Editing a minibinder against an archaeal winged helix protein

The target is an ArnR1-like winged helix-turn-helix domain-containing protein from Archaea.

Target sequence: MAKKRERLEVIFDILSAIRDEHNNIRPTRLLYRSNLSPQMFKEYTQELVEKGFVEKKELTDGNKSFTLTKKGFEFLEKYQVIIGFIHDFGL

Starting binder sequence: MSPEEARRLRRRVERAVRIVRKHRRAVLELVREDPVTHARVRRLLDDLLEAGDRLEGPVSREEAEEIFRKGRLFIRLLFEQLERDFQ

Backbone model:
Amino acid sequence: MAKKRERLEVIFDILSAIRDEHNNIRPTRLLYRSNLSPQMFKEYTQELVEKGFVEKKELTDGNKSFTLTKKGFEFLEKYQVIIGFIHDFGL
Amino acid sequence: MSPEEARRLRRRVERAVRIVRKHRRAVLELVREDPVTHARVRRLLDDLLEAGDRLEGPVSREEAEEIFRKGRLFIRLLFEQLERDFQ
Repeated sequence: MAKKRERLEVIFDILSAIRDEHNNIRPTRLLYRSNLSPQMFKEYTQELVEKGFVEKKELTDGNKSFTLTKKGFEFLEKYQVIIGFIHDFGL
Repeated sequence: MSPEEARRLRRRVERAVRIVRKHRRAVLELVREDPVTHARVRRLLDDLLEAGDRLEGPVSREEAEEIFRKGRLFIRLLFEQLERDFQ
């Protein structure tokens, strides 16, 4: 049985995937990168949009893409600071 | 404590100080909306940086333990704030 990621780790992975795809990623590609079920992906992305970490943009062809807000980029930086300390203090 | 242990402890402390110095501003922004947490985090960051600035020789076990204790508290406060920001 695969080990379950913690909530903040899942959020970090999603936001990182958006950033790494030039801050513009289609939902199907983000679903793949997130390594989540479609149900969980929908729940996480809806929450991220509602809380202002991510924006959905409607493209001219009617499809959507995801981009990070300033708040989303700040979360990534904050999380990375915490992870850096865990390696030096975290035992 | 052996010289090897002292050298290893010093390197761990120096790494921690370097990370704190690099990210101090972003960390304080993380906790800016809670004045109590902000004051605690700022104090811990300044204590860690002061300890790093005073390293001139081997780090004693007591000095290292105090630094690591402050680091663990600092990490806990950051995660708690990140969770609150996300809720």

All structures here are computed, and every effect on binding is a prediction rather than a measurement.

With the starting binder as the template, the design to beat, what does F68->L in its third helix do?

Prediction: The candidate ranks about the same. Leucine rests against the target's F89 as phenylalanine does, and the binder's R12 gains a hydrogen bond to the backbone of that residue. The aromatic ring appears dispensable, but with no gain the template keeps F68.

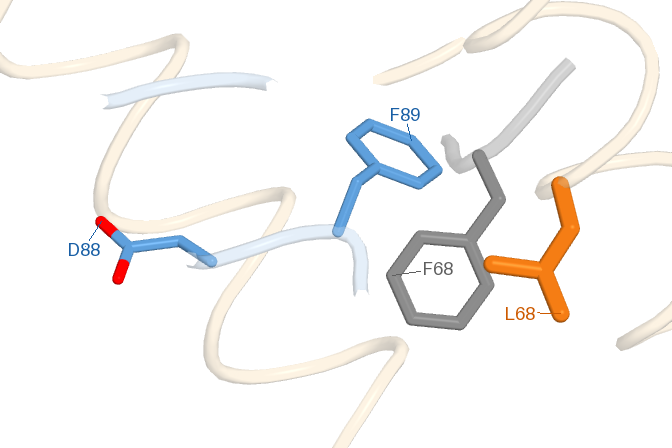
F68->L beside target residues D88 and F89, with the old side chain in gray, the new one in orange and the target's residues in blue. In every panel, a dashed line is a polar contact in that particular model; only those that persist from model to model count as bonds in the text.

How does L82->F, farther along the third helix, fare?

Prediction: It ranks worse, and L82 stays. Leucine sits against the target's F75, K78 and Y79. Phenylalanine keeps those neighbors and adds L8 and I82, while the binder's L48 loses touch with target F89. The ring may be too bulky for this spot, even though it reaches more of the target.

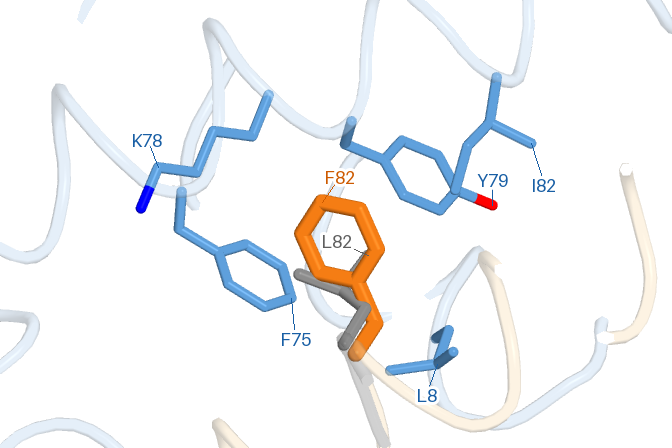
L82->F among target residues L8, F75, K78, Y79 and I82.

What if two third-helix rings are replaced together, through F74->I and F86->L?

Prediction: This candidate ranks far better and becomes the template. Isoleucine preserves the contact with target F85. The old F86 lies against target R7, I11, E47, L48, K51 and F53, whereas leucine settles on the nonpolar I11, F53 and F75, and its backbone hydrogen bonds to K51.

Elsewhere, binder K22 gains a salt bridge and H23 a hydrogen bond to target D88, binder A26 meets target V81, and binder L48 leaves target F89. Smaller side chains may let the whole binder seat more comfortably, though neither edit can be credited alone.

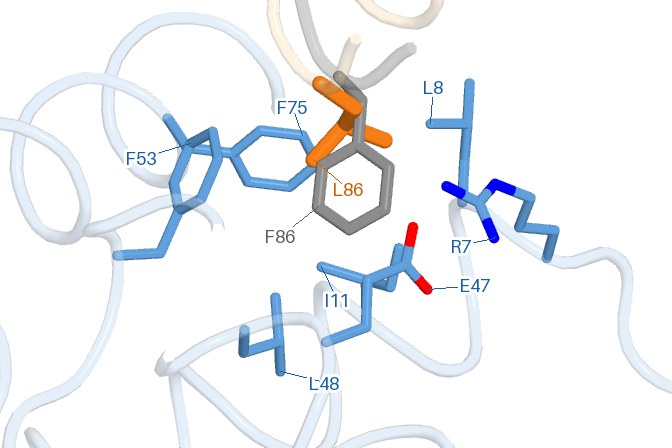
F86->L with target residues R7, L8, I11, E47, L48, F53 and F75.

In the binder's first helix, what comes of pairing A16->V with H23->Y?

Prediction: The pair is predicted to be neutral and is not kept. Valine touches target F89 just as alanine does. Tyrosine retains histidine's contact with target F85 and its hydrogen bond to D88, adding packing against G84 and D88 and a hydrogen bond to the G84 backbone. These additions bring no evident advantage.

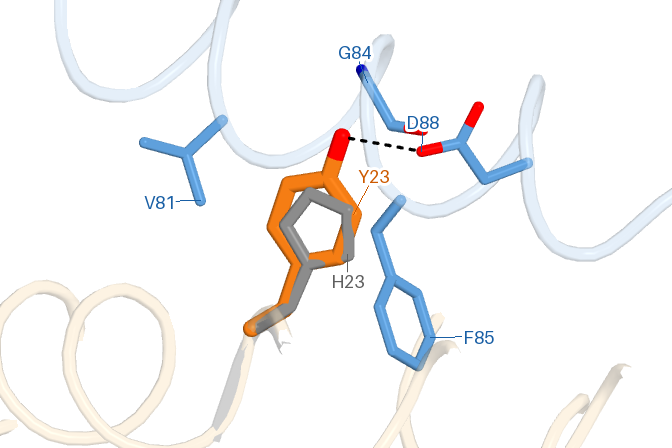
H23->Y near target residues V81, G84, F85 and D88.

What is the effect of L30->E, also in the first helix?

Prediction: The edit is computed to be unfavorable, so the template stands. Leucine touches the target's K78, V81 and I82, while glutamate reaches only K78 and V81 and forms no salt bridge with the lysine. A likely cost is holding a charge against nonpolar V81, partly away from water.

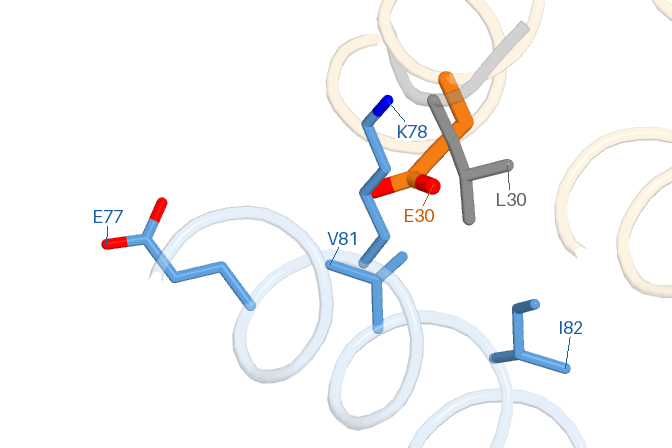
L30->E beside target residues E77, K78, V81 and I82.

How does the third helix take L86->R?

Prediction: The candidate ranks lower and is set aside. Arginine still touches target I11 and F53 and forms a salt bridge with E47, and binder F79 picks up target Y79. However, leucine's contact with target F75 and the backbone hydrogen bond to K51 disappear, and the new positive charge sits near target R7. Those costs seem to outweigh the salt bridge.

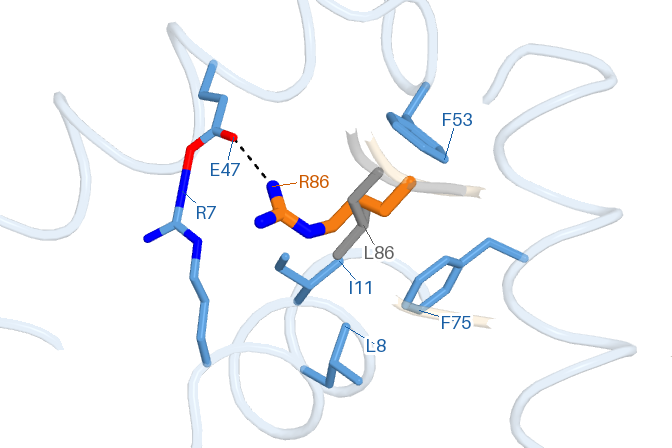
L86->R with target residues R7, L8, I11, E47, F53 and F75.

Back in the first helix, what does L30->R do?

Prediction: It is predicted to diminish binding sharply, and the template is unchanged. Arginine keeps target K78 and V81 as neighbors but not I82, and binder A26 also loses V81. Both charges therefore fare poorly here, and the positive one may do worse because target K78 is positive too.

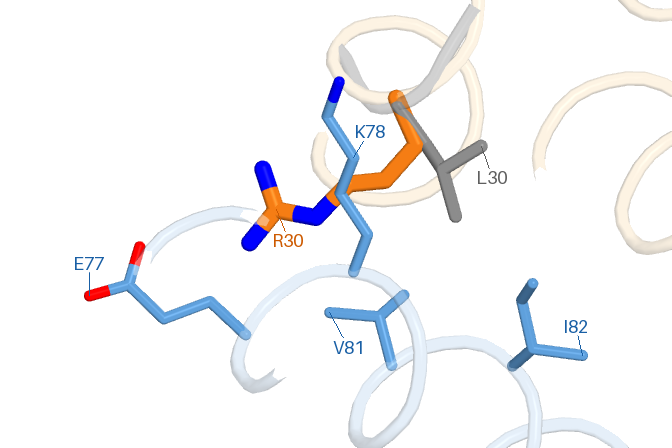
L30->R beside target residues E77, K78, V81 and I82.

What happens when adjacent third-helix residues take the edits L82->Y and E83->P?

Prediction: The candidate ranks far worse and is dropped. In the template, L82 nestles among target F75, K78, Y79 and I82, while E83 touches target L8 and forms a salt bridge with R7. The edited binder cannot be placed reliably on the target, so its contacts are unknown. Proline may disrupt the helix and tyrosine may crowd the site, but their effects cannot be separated.

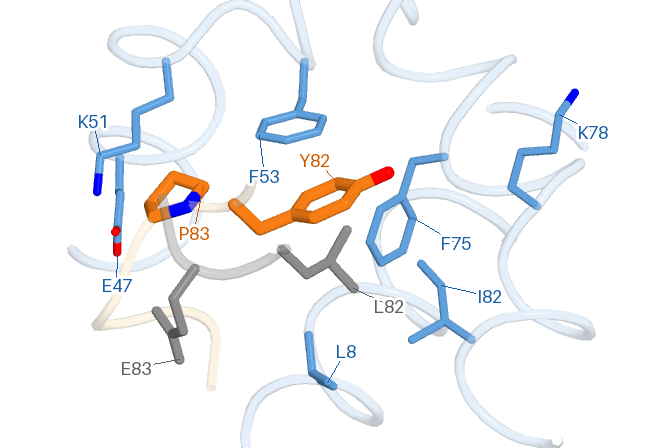
L82->Y and E83->P, with target residues including L8, F75, K78 and I82.

Where does L86->M land?

Prediction: It ranks level with the template, which keeps leucine. Methionine reproduces the contacts with target I11, F53 and F75, along with the backbone hydrogen bond to K51. This patch appears to accept either nonpolar side chain of moderate size.

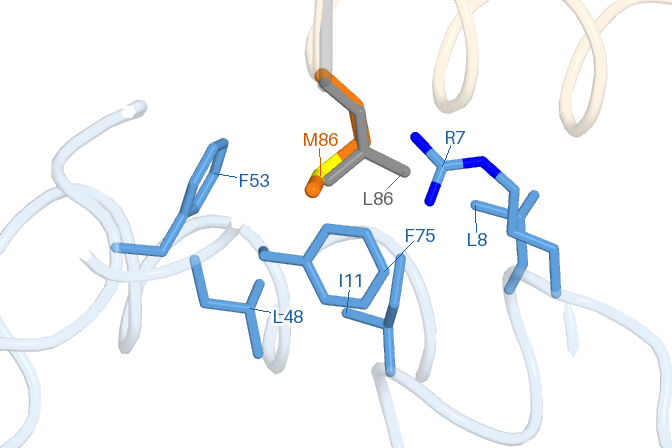
L86->M among target residues R7, L8, I11, L48, F53 and F75.

And how does L30->V compare?

Prediction: The edit is predicted to be beneficial, and this candidate becomes the template. Valine keeps target K78 and V81 and gives up I82. Glutamate and arginine have those same partners, so losing I82 is unlikely to explain their lower ranks. The position seems to prefer a compact, uncharged side chain.

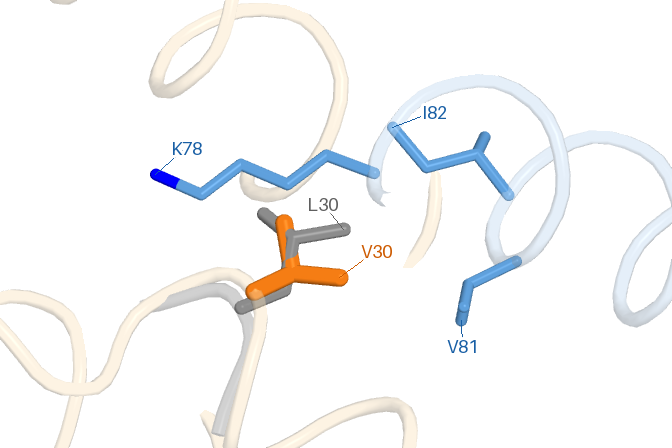
L30->V beside target residues K78, V81 and I82.

What follows from I19->A, midway along the first helix?

Prediction: It is predicted to boost binding and joins the template. Isoleucine lies against target F85, D88 and F89, and alanine retains only D88 and F89. Meanwhile binder R15 gains a hydrogen bond to the backbone of target H87 and a contact with G90, and binder V20 reaches target F89. Removing bulk plausibly lets these neighbors fit more closely.

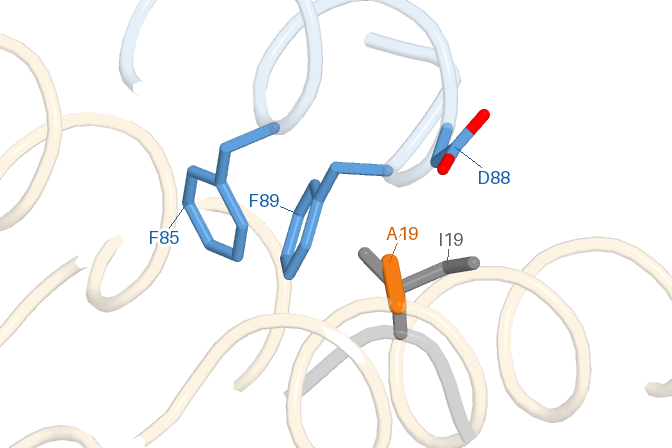
I19->A with target residues F85, D88 and F89.

How do the first-helix edits A26->E and V27->L perform together?

Prediction: The ranking hardly moves, and neither is carried forward. Glutamate touches target V81 as alanine does, while leucine adds V81 to valine's contact with target F85. That ring gains binder A19 as a partner and loses binder I74, which suggests packing that is rearranged without being improved.

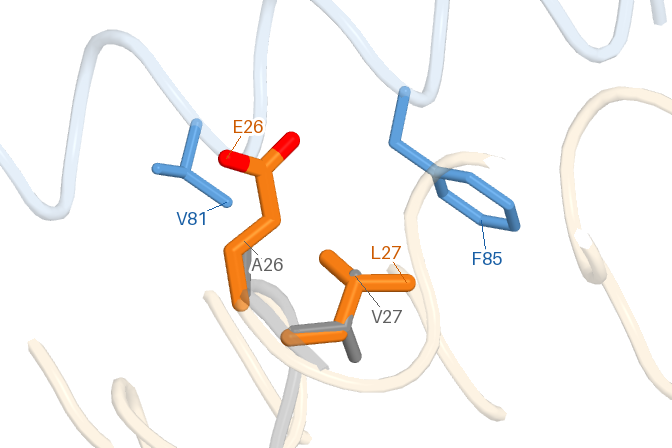
A26->E and V27->L near target residues V81 and F85.

What about V27->A on its own?

Prediction: This edit is computed to be neutral, so V27 remains. Valine's contact with target F85 vanishes, and alanine only grazes target V81. Other binder residues also cover F85, which may be why the loss matters little.

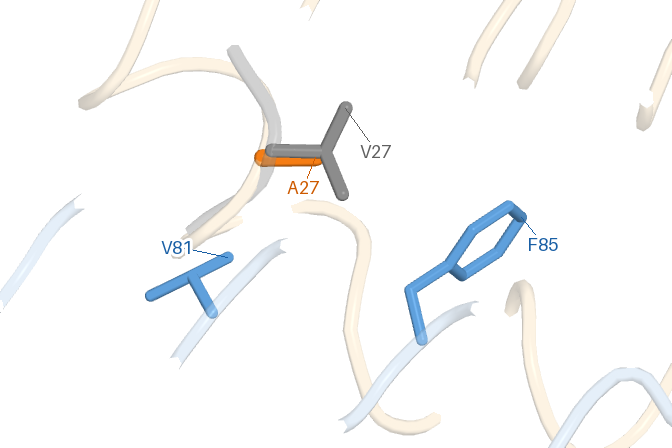
V27->A near target residues V81 and F85.

Does E83->L in the third helix shift the ranking?

Prediction: The candidate ranks about the same, leaving the template as it is. Leucine maintains the contact with target L8 but cannot form glutamate's salt bridge with R7. That bridge may contribute little, as is common when water competes for the charges.

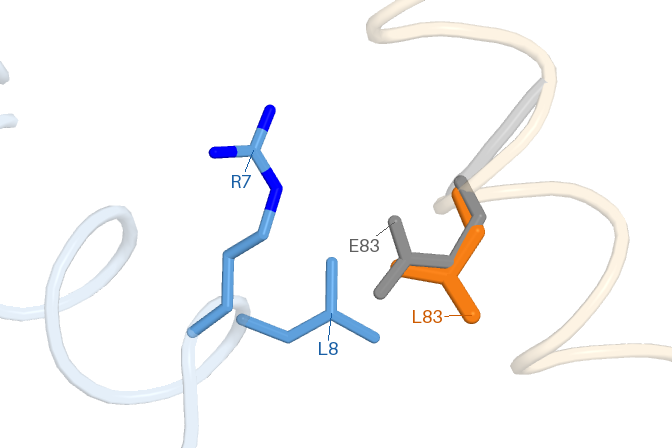
E83->L beside target residues R7 and L8.

What does R15->I do in the first helix?

Prediction: No real change in binding is expected, and R15 is retained. Arginine hydrogen bonds to the backbone of target H87 and D88 and leans on G90, whereas isoleucine merely brushes D88 and F89. The contacts do not explain why so little is lost.

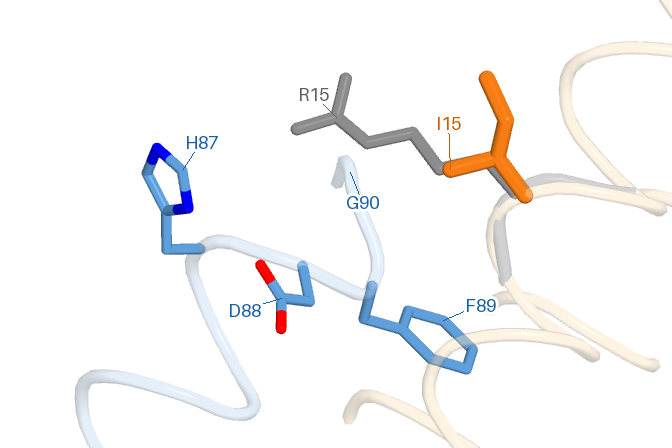
R15->I with target residues H87, D88, F89 and G90.

How does H23->Y fare as a single edit on the current template?

Prediction: It is predicted to be neutral, so histidine stays. Both rings lie against target G84, F85 and D88. Tyrosine exchanges the hydrogen bond to D88 for one to the G84 backbone, and binder A19 gains target F85. It looks like an even trade.

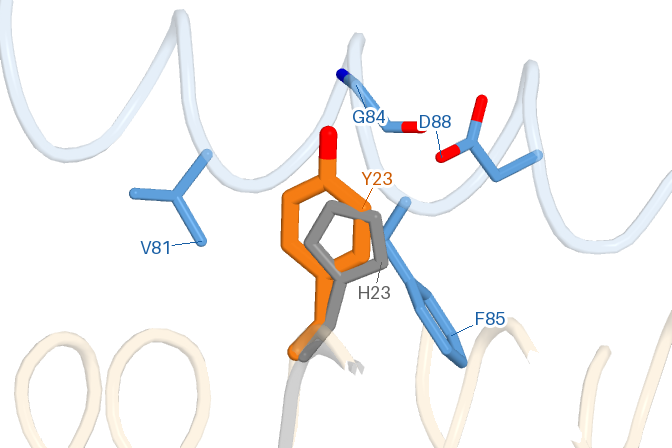
H23->Y beside target residues V81, G84, F85 and D88.

What is the result of I74->A in the third helix?

Prediction: The candidate ranks alongside the template and does not replace it. Isoleucine touches target F85, while alanine has no consistent partner on the target. Binder A19 now meets F85, perhaps compensating, and the contact with target L91 passes from binder F68 to I75.

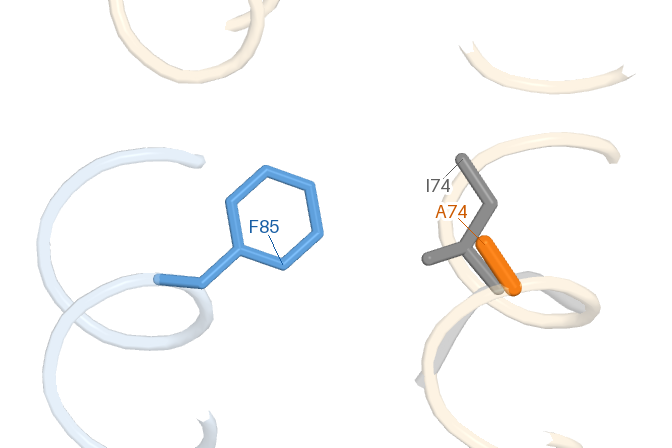
I74->A next to target residue F85.

One turn along the same helix, what does L78->R bring?

Prediction: The edit is predicted to be strongly deleterious, and L78 stays. Both side chains contact target I82, and binder F79 gains target Y79, so lost contacts are not the explanation. More likely, arginine puts a charge against a hydrophobic surface with no acidic partner to offset it.

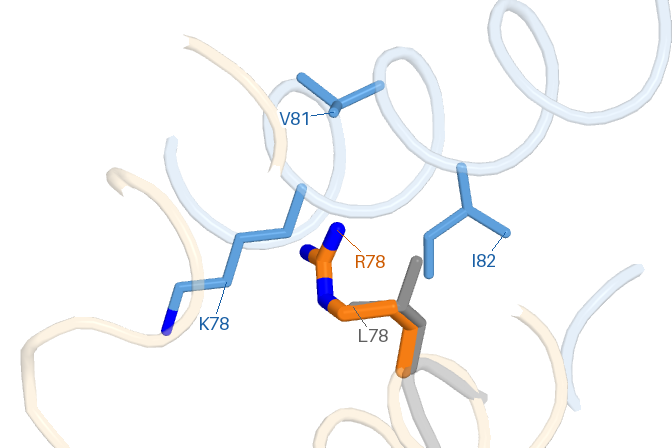
L78->R with target residues K78, V81 and I82.

The best design overall carries I19->A, L30->V, F74->I and F86->L. It ranks far higher than the start, and its interface is modeled with confidence.

Final binder sequence: MSPEEARRLRRRVERAVRAVRKHRRAVLEVVREDPVTHARVRRLLDDLLEAGDRLEGPVSREEAEEIFRKGRLIIRLLFEQLERDLQ

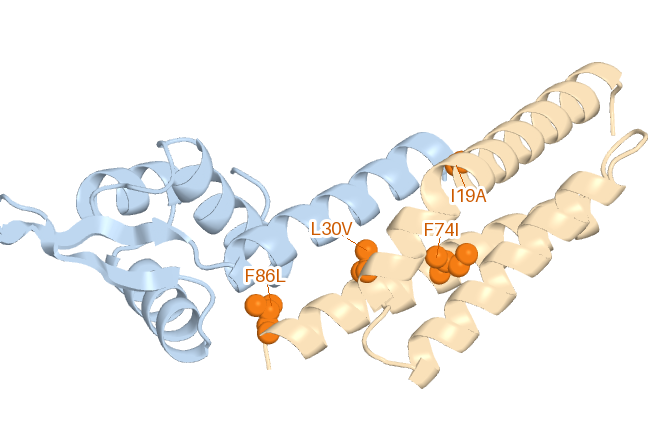
The whole final complex, with the target in pale blue, the binder in pale orange and the side chains that differ from the start as orange spheres.

The predictions favor a binder that covers this target's hydrophobic surface with modestly sized nonpolar side chains. On the binder's third helix, that means leucine at 78 against target I82, leucine at 82 against target F75 and Y79, and leucine or methionine at 86 against target I11, F53 and F75. Binder I75 and F79 also pack against the target, though no candidate varies them.

On the first helix, they favor small residues: alanine at 19 against target D88 and F89, and valine at 30 against target K78 and V81. Binder K22 and H23 supply polar partners for target D88, and tyrosine ranks about as well at 23. Binder positions 15, 16, 26, 27, 68 and 74 tolerate the replacements tried, and 83 accepts leucine.

The predictions argue against arginine at binder positions 78 and 86, either charge at 30, phenylalanine at 82, and tyrosine at 82 combined with proline at 83. Across these candidates, a side chain's size and polarity are a better guide to predicted binding than how many target residues it touches.